Tuning a minibinder against a MarR family regulator

The starting design is a 79-residue minibinder with three helices and a loose tail, and it lies against its target mainly along the third helix. The target is a DNA-binding transcriptional regulator of the MarR family.

Target sequence: MSTPSGEPQWLSEDEQRAWRAYLRGSRLIEEALDRDLQSHGVQLTEYEIISMLSESPARRLRMSSLADLVVQSRSRLTHTASRLEKRGWVVRESCLDDRRGVELVLTDAGWQAVQDMARVHVASVRRAVIDPVPAPLFKALGEAMDVIRTVLAPGGDEGEHPAVAREAVALEAHGPNQTRIPQAQTQGQTQPQTQA

Starting binder: DSEAIEEIRRHFERHKRYYPPRTQRRLTARFNAALRHFRENGITDPEEQKRYYNETIYDPFHEAFIRRFRRGRFGFRFF

A model of the two together, with the target as the first chain:
């Protein structure tokens, strides 16, 4: 309840307690996830990028799209991309249309790094969050974050050309098989070889 | 075909292979329609061809992933 006199609506005791718990908890989670990955030589910010690339068709994304998706400044993303490139996990490629800039492309080595670090990361997530938090509470947290996401980023597709959006929806509904190459079922892990 | 068309085709094939067969057939039909558009309208400038390809064929690939990511629809190992 804000007033016309400009006095803010201060948080209640319960609101303050929950808010501080969220701030501290989320920072501790991020620190724990990063520490576990760093014990294997990978920063959490690096893993976020290569894991995202690994889920993209053809394992690439435009740098502008990556910046939006990871909610990072362009300069910070460029720095992280440079580190990943030095590791041999990504390369930069010019888009076919020069006006669309540069794509970051996951290499075979980067794909392998994602697979190796995914095991580390999921174990870390389970230790830090999933196992200690009762399932109903974790579901409630997810629901709360969905509300916040909707308020802060409504629509998600706004500003996109309608024809592009319609085709994207069709592709999403019949999208790529993210587990491997979409042809042979006898090669459950061989899809990365086509990236060379 | 020109060097630009071959480059565009390689780019298209690299992305198409990640989709199920029914989707690949639809995508191929759209790609062939783009090639017909170039021929029927005398579009030979490489940059114009690449721009058209990106706007009509590739931008939807990109947007489809963005939409899936924003909705949390990705594999367990990749979050």
């Amino acid at each position: 309840m804000s007033t016309p006199s400009g006095e803010p609506q201060w948080l209640s005791e319960d609101e303050q307690r929950a808010w501080r718990a969220y701030l501290r908890g989320s920072r501790l989670i991020e620190e724990a996830l990063d520490r576990d990955l760093q014990s294997h030589g990978v920063q959490l910010t690096e893993y976020e990028i290569i894991s995202m690339l690994s889920e993209s068709p053809a394992r690439r994304l435009r740098m502008s799209s990556l910046a939006d998706l990871v909610v990072q400044s362009r300069s910070r993303l460029t720095h992280t991309a440079s580190r990943l490139e030095k590791r041999g996990w990504v390369v930069r490629e010019s888009c076919l249309d020069d006006r669309r800039g540069v794509e970051l492309v996951l290499t075979d080595a980067g794909w392998q790094a994602v697979q190796d670090m995914a095991r580390v990361h999921v174990a870390s997530v389970r230790r830090a969050v999933i196992d200690p938090v009762p399932a109903p509470l974790f579901k409630a947290l997810g629901e709360a974050m969905d509300v916040i996401r909707t308020v802060l980023a409504p629509g998600g597709d706004e500003g996109e050309h309608p024809a592009v959006a319609r085709e994207a929806v069709a592709l999403e509904a019949h999208g790529p098989n993210q587990t491997r190459i979409p042809q042979a079922q006898t090669q459950g892990q061989t899809q990365p070889q086509t990236q060379a | 075909d020109s060097e630009a068309i071959e480059e565009i085709r390689r780019h298209f094939e690299r992305h198409k292979r990640y989709y199920p067969p029914r989707t690949q057939r639809r995508l191929t039909a759209r790609f062939n329609a783009a090639l017909r558009h170039f021929r029927e309208n005398g579009i030979t400038d490489p940059e114009e061809q690449k721009r058209y390809y990106n706007e009509t064929i590739y931008d939807p690939f990109h947007e489809a992933f963005i939409r899936r990511f924003r909705r949390g629809r990705f594999g367990f190992r990749f979050f």

Near the beginning of that third helix, the binder's Lys50 and Tyr53 rest on target Leu96, and its Asp59 forms salt bridges with target Arg62 and Arg100. Farther along, the binder's His62, Phe65, Ile66 and Phe69 cover a patch that includes target Met52, Pro57, Leu61 and Leu69. The first helix reaches target Ala58, and the second reaches target Glu167.

All structures here are computed, and every change in binding is a prediction rather than a laboratory measurement. Each step mutates the binder and is compared with the working design, the best one so far.

We begin with Y19L+F69M+R77E, which is predicted to be tolerated, with no real gain. Met69 covers target Met52 and Leu69 as the phenylalanine did. Leu19 trades the region around target Leu171 for Pro57, and Glu77 removes a like-charge approach to target Arg180 but only grazes Glu55. We keep the starting design.

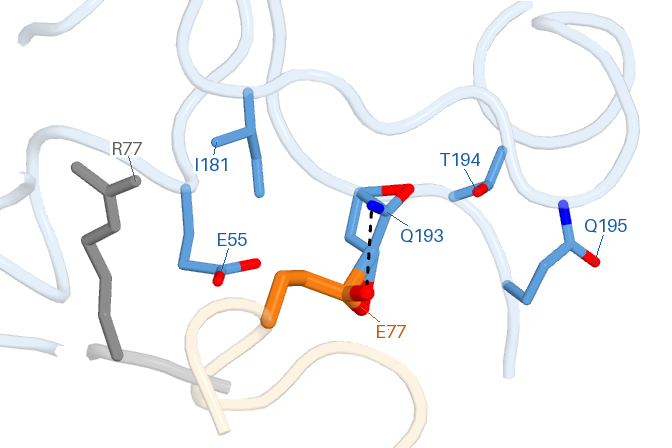
R77E near target Glu55 and Ile181, with the old binder laid onto the new pose; in close-ups the old side chain is gray, the new one orange and target residues blue. Here and below, any dashes link polar atoms that lie close in one sampled model; the text follows the consensus of the predictions, so the two can differ.

R14N+R26G+H62D gives a far poorer predicted binder. No reliable pose emerges, so we can only consider what is removed: Arg14's contact with target Arg60, Arg26's salt bridge to target Glu167, and His62's packing and hydrogen bond at target Arg62. Glycine may also loosen the second helix, but the mutations cannot be judged separately.

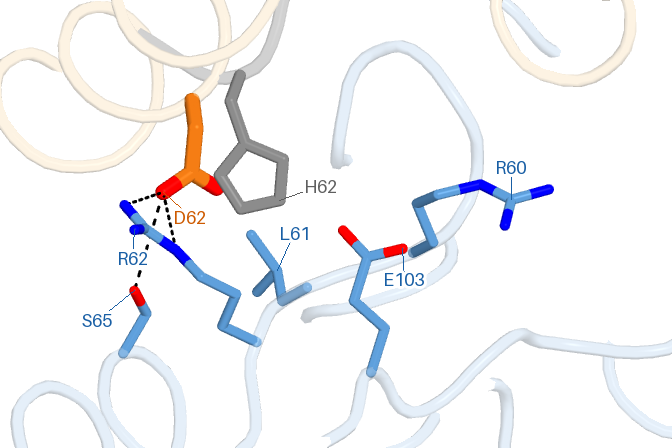
H62D, with target Leu61, Arg62 and Ser65.

Next, Y18K+Y58I+R77L is predicted to be damaging. Lys18 still meets target Ala58, but the backbone hydrogen bond to Asn177 is gone. Tyr58 lay against target Arg62 and hydrogen-bonded to Glu103, whereas the shorter, nonpolar isoleucine finds no lasting partner. These losses may outweigh Leu77's new backbone bond to target Tyr47.

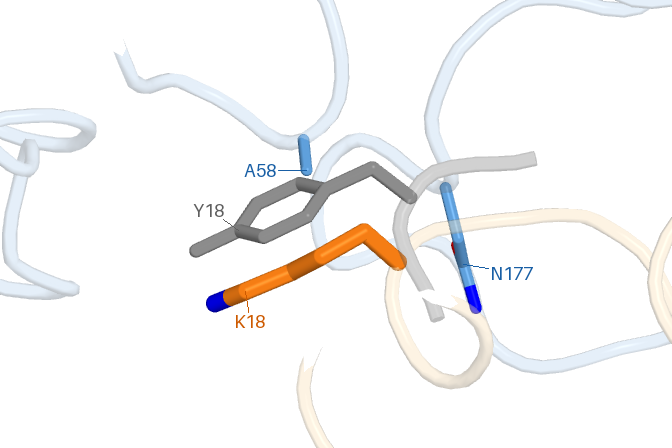
Y18K beside target Ala58 and Asn177, with the old binder laid onto the new pose.

With H62Y+I66V+F79L we get a better predicted binder. Tyr62 keeps the histidine's packing on target Leu61 and Arg62 and its hydrogen bond to the Arg62 backbone, and adds a bond to target Ser65. Val66 stays on target Leu69 and also touches Ser65. Leu79 lets go of target His121, which the binder's Phe78 picks up. The added hydrogen bond is a plausible contributor, though the mutations arrive together. All three are carried into the working design.

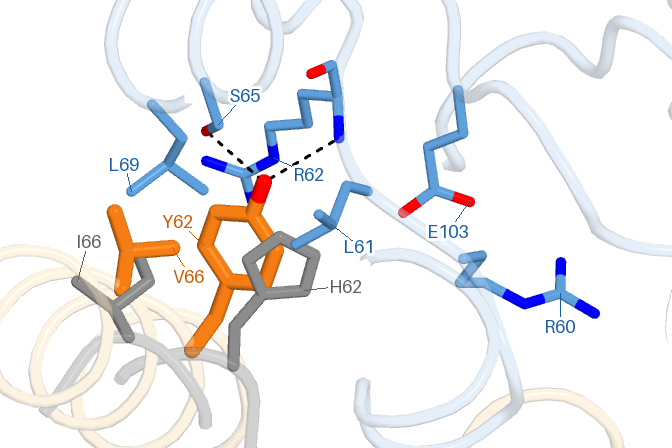
H62Y and I66V, with target Leu61, Arg62, Ser65 and Leu69.

A64L+R68K+R77P is predicted to be very damaging, and yields no dependable pose. The old contacts explain little, since Ala64 only brushes target Ala168 and neither arginine has a stable partner. Leucine might crowd the interface, or proline might restrict the tail.

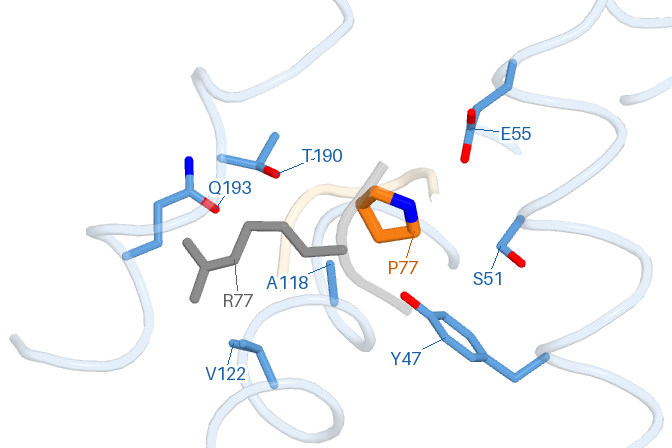
R77P with target Tyr47, Ser51 and Glu55, the variant laid onto the earlier design's pose.

Now F65Y, on its own, makes a much poorer predicted binder. Phe65 sits in the third helix against target Ser56, Pro57 and Leu61. Tyrosine hydrogen-bonds to the backbone of target Glu55 but loses Leu61 as the pose shifts. The site seems to value a nonpolar fit above an extra hydrogen bond.

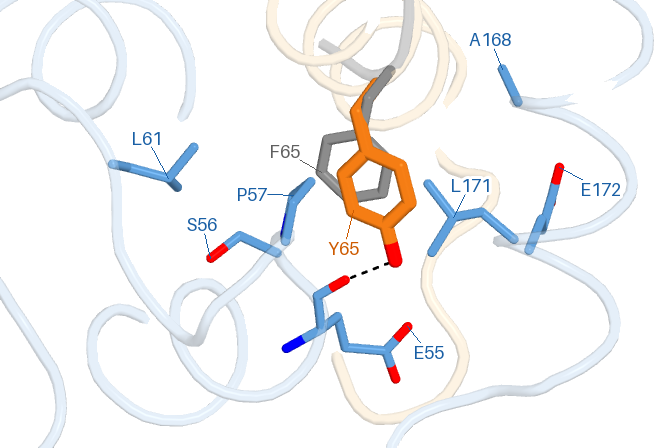
F65Y, with target Glu55, Ser56, Pro57 and Leu61.

At the same position, F65M is also predicted to be damaging, though less so. Methionine touches the same target residues as phenylalanine, but the pose moves and the binder's Phe78 leaves target His121. Greasiness alone is apparently not enough, and a flat, rigid ring may fill this space better.

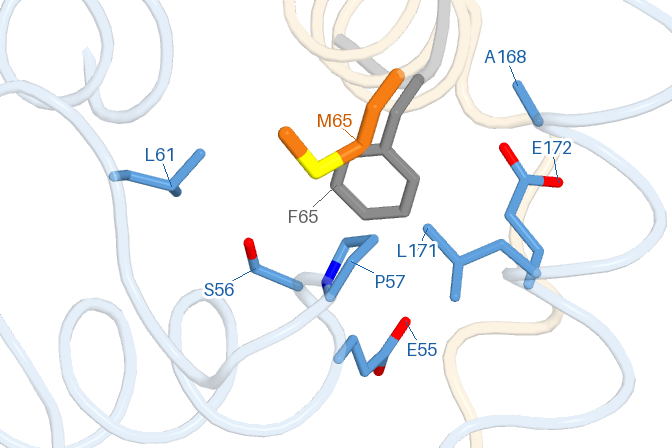
F65M, with target Ser56, Pro57 and Leu61.

For R26E+E55D+F65Y, the prediction is a far poorer binder. Reversing the charge at position 26 removes the salt bridge to target Glu167, and Asp55 loses even a faint contact with target Arg100. Tyr65 again leaves target Leu61, this time lying on Pro57, Ala168 and Leu171. Since F65Y is costly alone, we cannot tell what the others add.

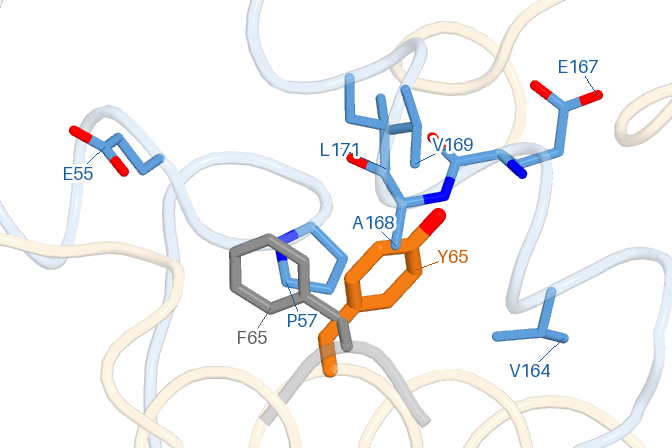
F65Y, with target Pro57, Ala168 and Leu171.

R70Q is predicted to be damaging. Arg70, late in the third helix, forms a salt bridge with target Asp68. Neutral glutamine cannot supply that charge and settles against target Leu69, which suggests that the ion pair helps hold this end of the helix.

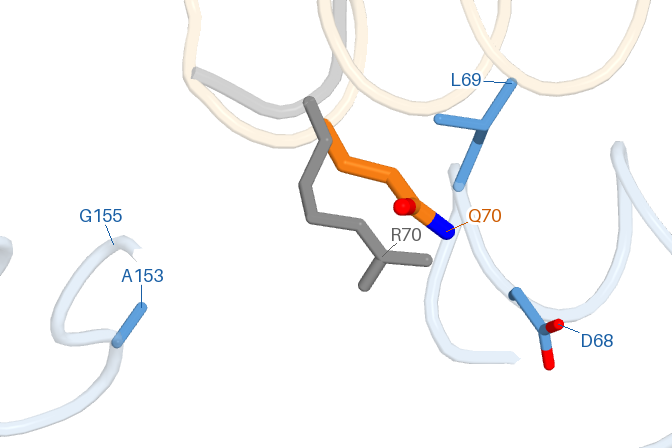
R70Q, with target Asp68 and Leu69.

Y62F removes just a hydroxyl, and the result is a much poorer predicted binder. The hydrogen bonds to target Ser65 and the Arg62 backbone both disappear, and the ring moves from Leu61 and Arg62 to Pro57 and Arg60. Position 62 appears to need a polar group to anchor it.

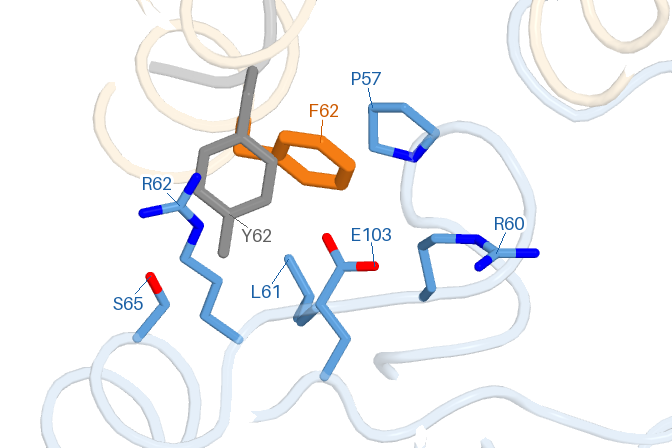
Y62F, with target Pro57, Arg60, Leu61, Arg62 and Ser65.

The mutation R68M is predicted to be strongly damaging, a result the contacts do not readily explain. The binder's Arg68 has no steady partner in the working design, while methionine touches target Glu172. Perhaps positive charge helps near this acidic part of the target even without a fixed salt bridge.

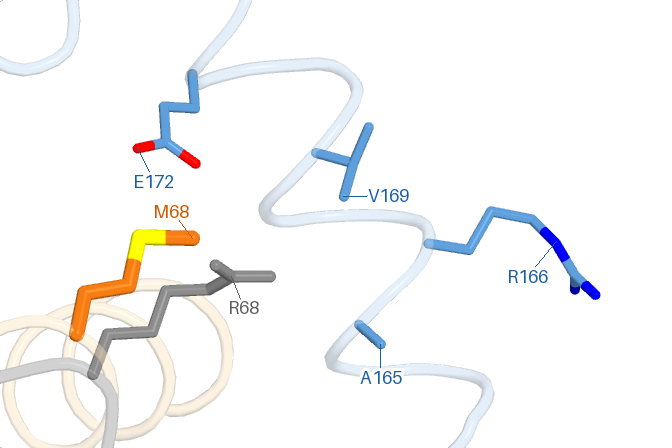
R68M, with target Val169 and Glu172.

Y62Q+V66L+L79R is predicted to be tolerated, about level with the working design. Gln62 reproduces the tyrosine's packing and its hydrogen bonds to target Ser65 and the Arg62 backbone. Leu66 keeps the valine's partners, and Arg79 gains a salt bridge with target Glu48 and a backbone bond to His121. This suggests that hydrogen bonding matters more than a ring at position 62, though the other mutations could be compensating. The working design stands.

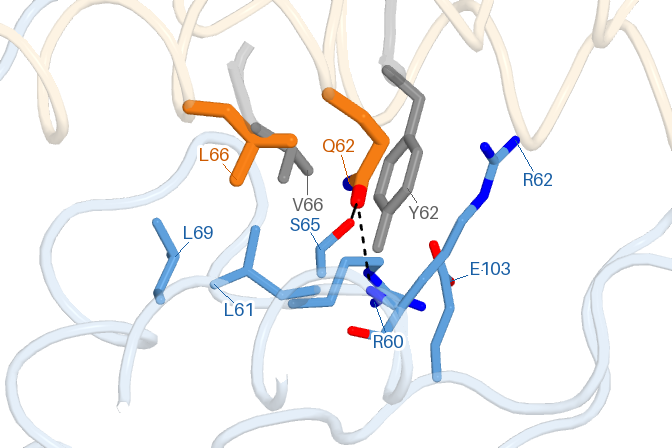
Y62Q and V66L, with target Leu61, Arg62, Ser65 and Leu69.

N54T is predicted to be advantageous. Asn54, in the third helix, lies against target Arg100, and threonine keeps that contact while adding Asp97. Its compact, branched side chain may fit this spot more snugly. The pose also adjusts, and the binder's Arg71 forms a salt bridge with target Asp157. Thr54 joins the working design.

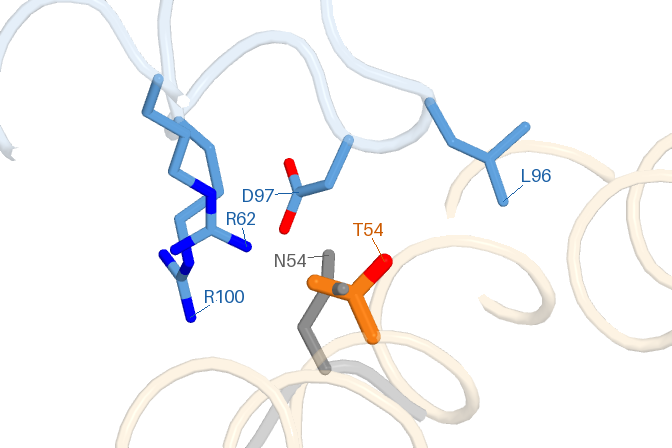
N54T, with target Asp97 and Arg100.

Y19F+A29R+F76L leaves predicted binding essentially unchanged. Phe19 loses the tyrosine's contact with target Leu171, and position 29 has no steady partner before or after. In the tail, Leu76 gives up packing on target Tyr47 and Glu48, and the backbone bond moves from Ser51 to Glu55. These contacts seem replaceable, but the mutations are not kept.

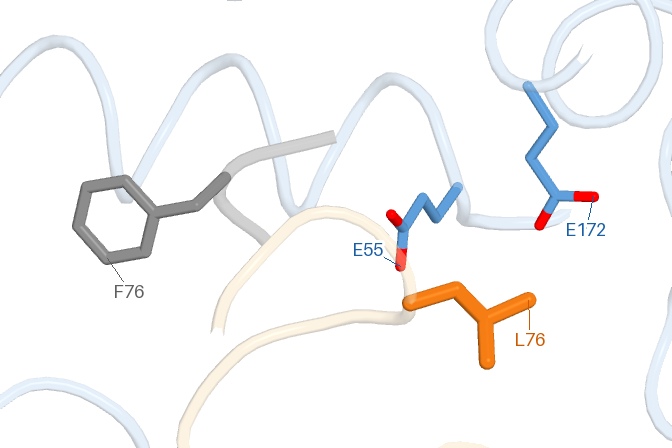
F76L near target Glu55 and Glu172, with the old binder laid onto the new pose.

E7P+T54S+A64T produces a poorer predicted binder. Pro7 nearly loses the glutamate's contact with target Leu96 and may disturb the first helix. Ser54, lacking threonine's methyl group, keeps target Asp97 but loses Arg100. Thr64 gains packing on target Val164 and Ala168, so the losses are the likelier cause, though none is isolated.

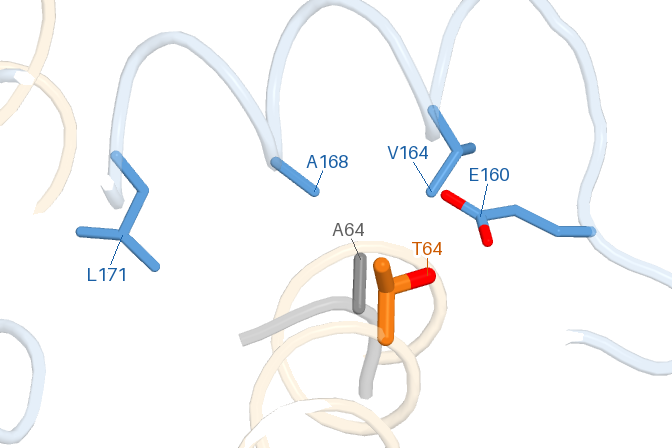
A64T, with target Val164 and Ala168.

The best design overall therefore carries N54T+H62Y+I66V+F79L. It is a far better predicted binder than the start, and its interface is modelled with confidence.

Final binder: DSEAIEEIRRHFERHKRYYPPRTQRRLTARFNAALRHFRENGITDPEEQKRYYTETIYDPFYEAFVRRFRRGRFGFRFL

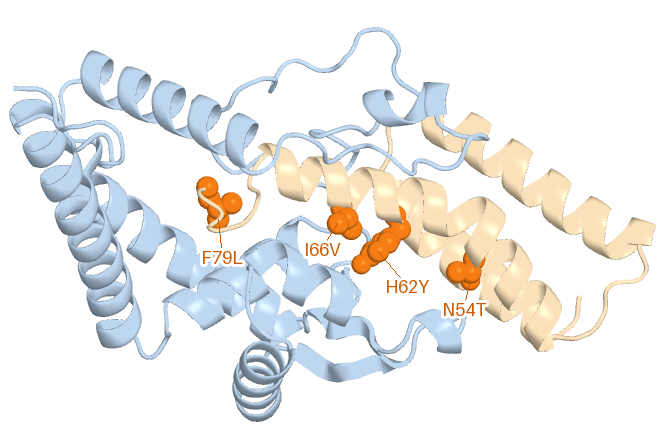
The whole final complex, with the target pale blue, the binder pale orange and side chains that differ from the start as orange spheres.

So what does this target want? The predictions favor an interface carried by the binder's third helix. At position 62 they favor a neutral side chain that can hydrogen-bond to target Ser65 and the Arg62 backbone, such as tyrosine or possibly glutamine. At 65 they favor phenylalanine against target Ser56 and Pro57, and at 54 threonine against target Asp97 and Arg100. They favor arginine at 70, paired with target Asp68, and also at 68, for less clear reasons.

Hydrophobic side chains at binder positions 66 and 69 cover target Leu69 and seem to allow some variety, as do position 19 and the tail. The binder's Asp59 retains its salt bridges to target Arg62 and Arg100, although it is never varied. What the predictions advise against is removing the hydrogen-bonding group at 62, putting tyrosine or methionine at 65, and exchanging the arginine at 68 or 70 for a neutral side chain.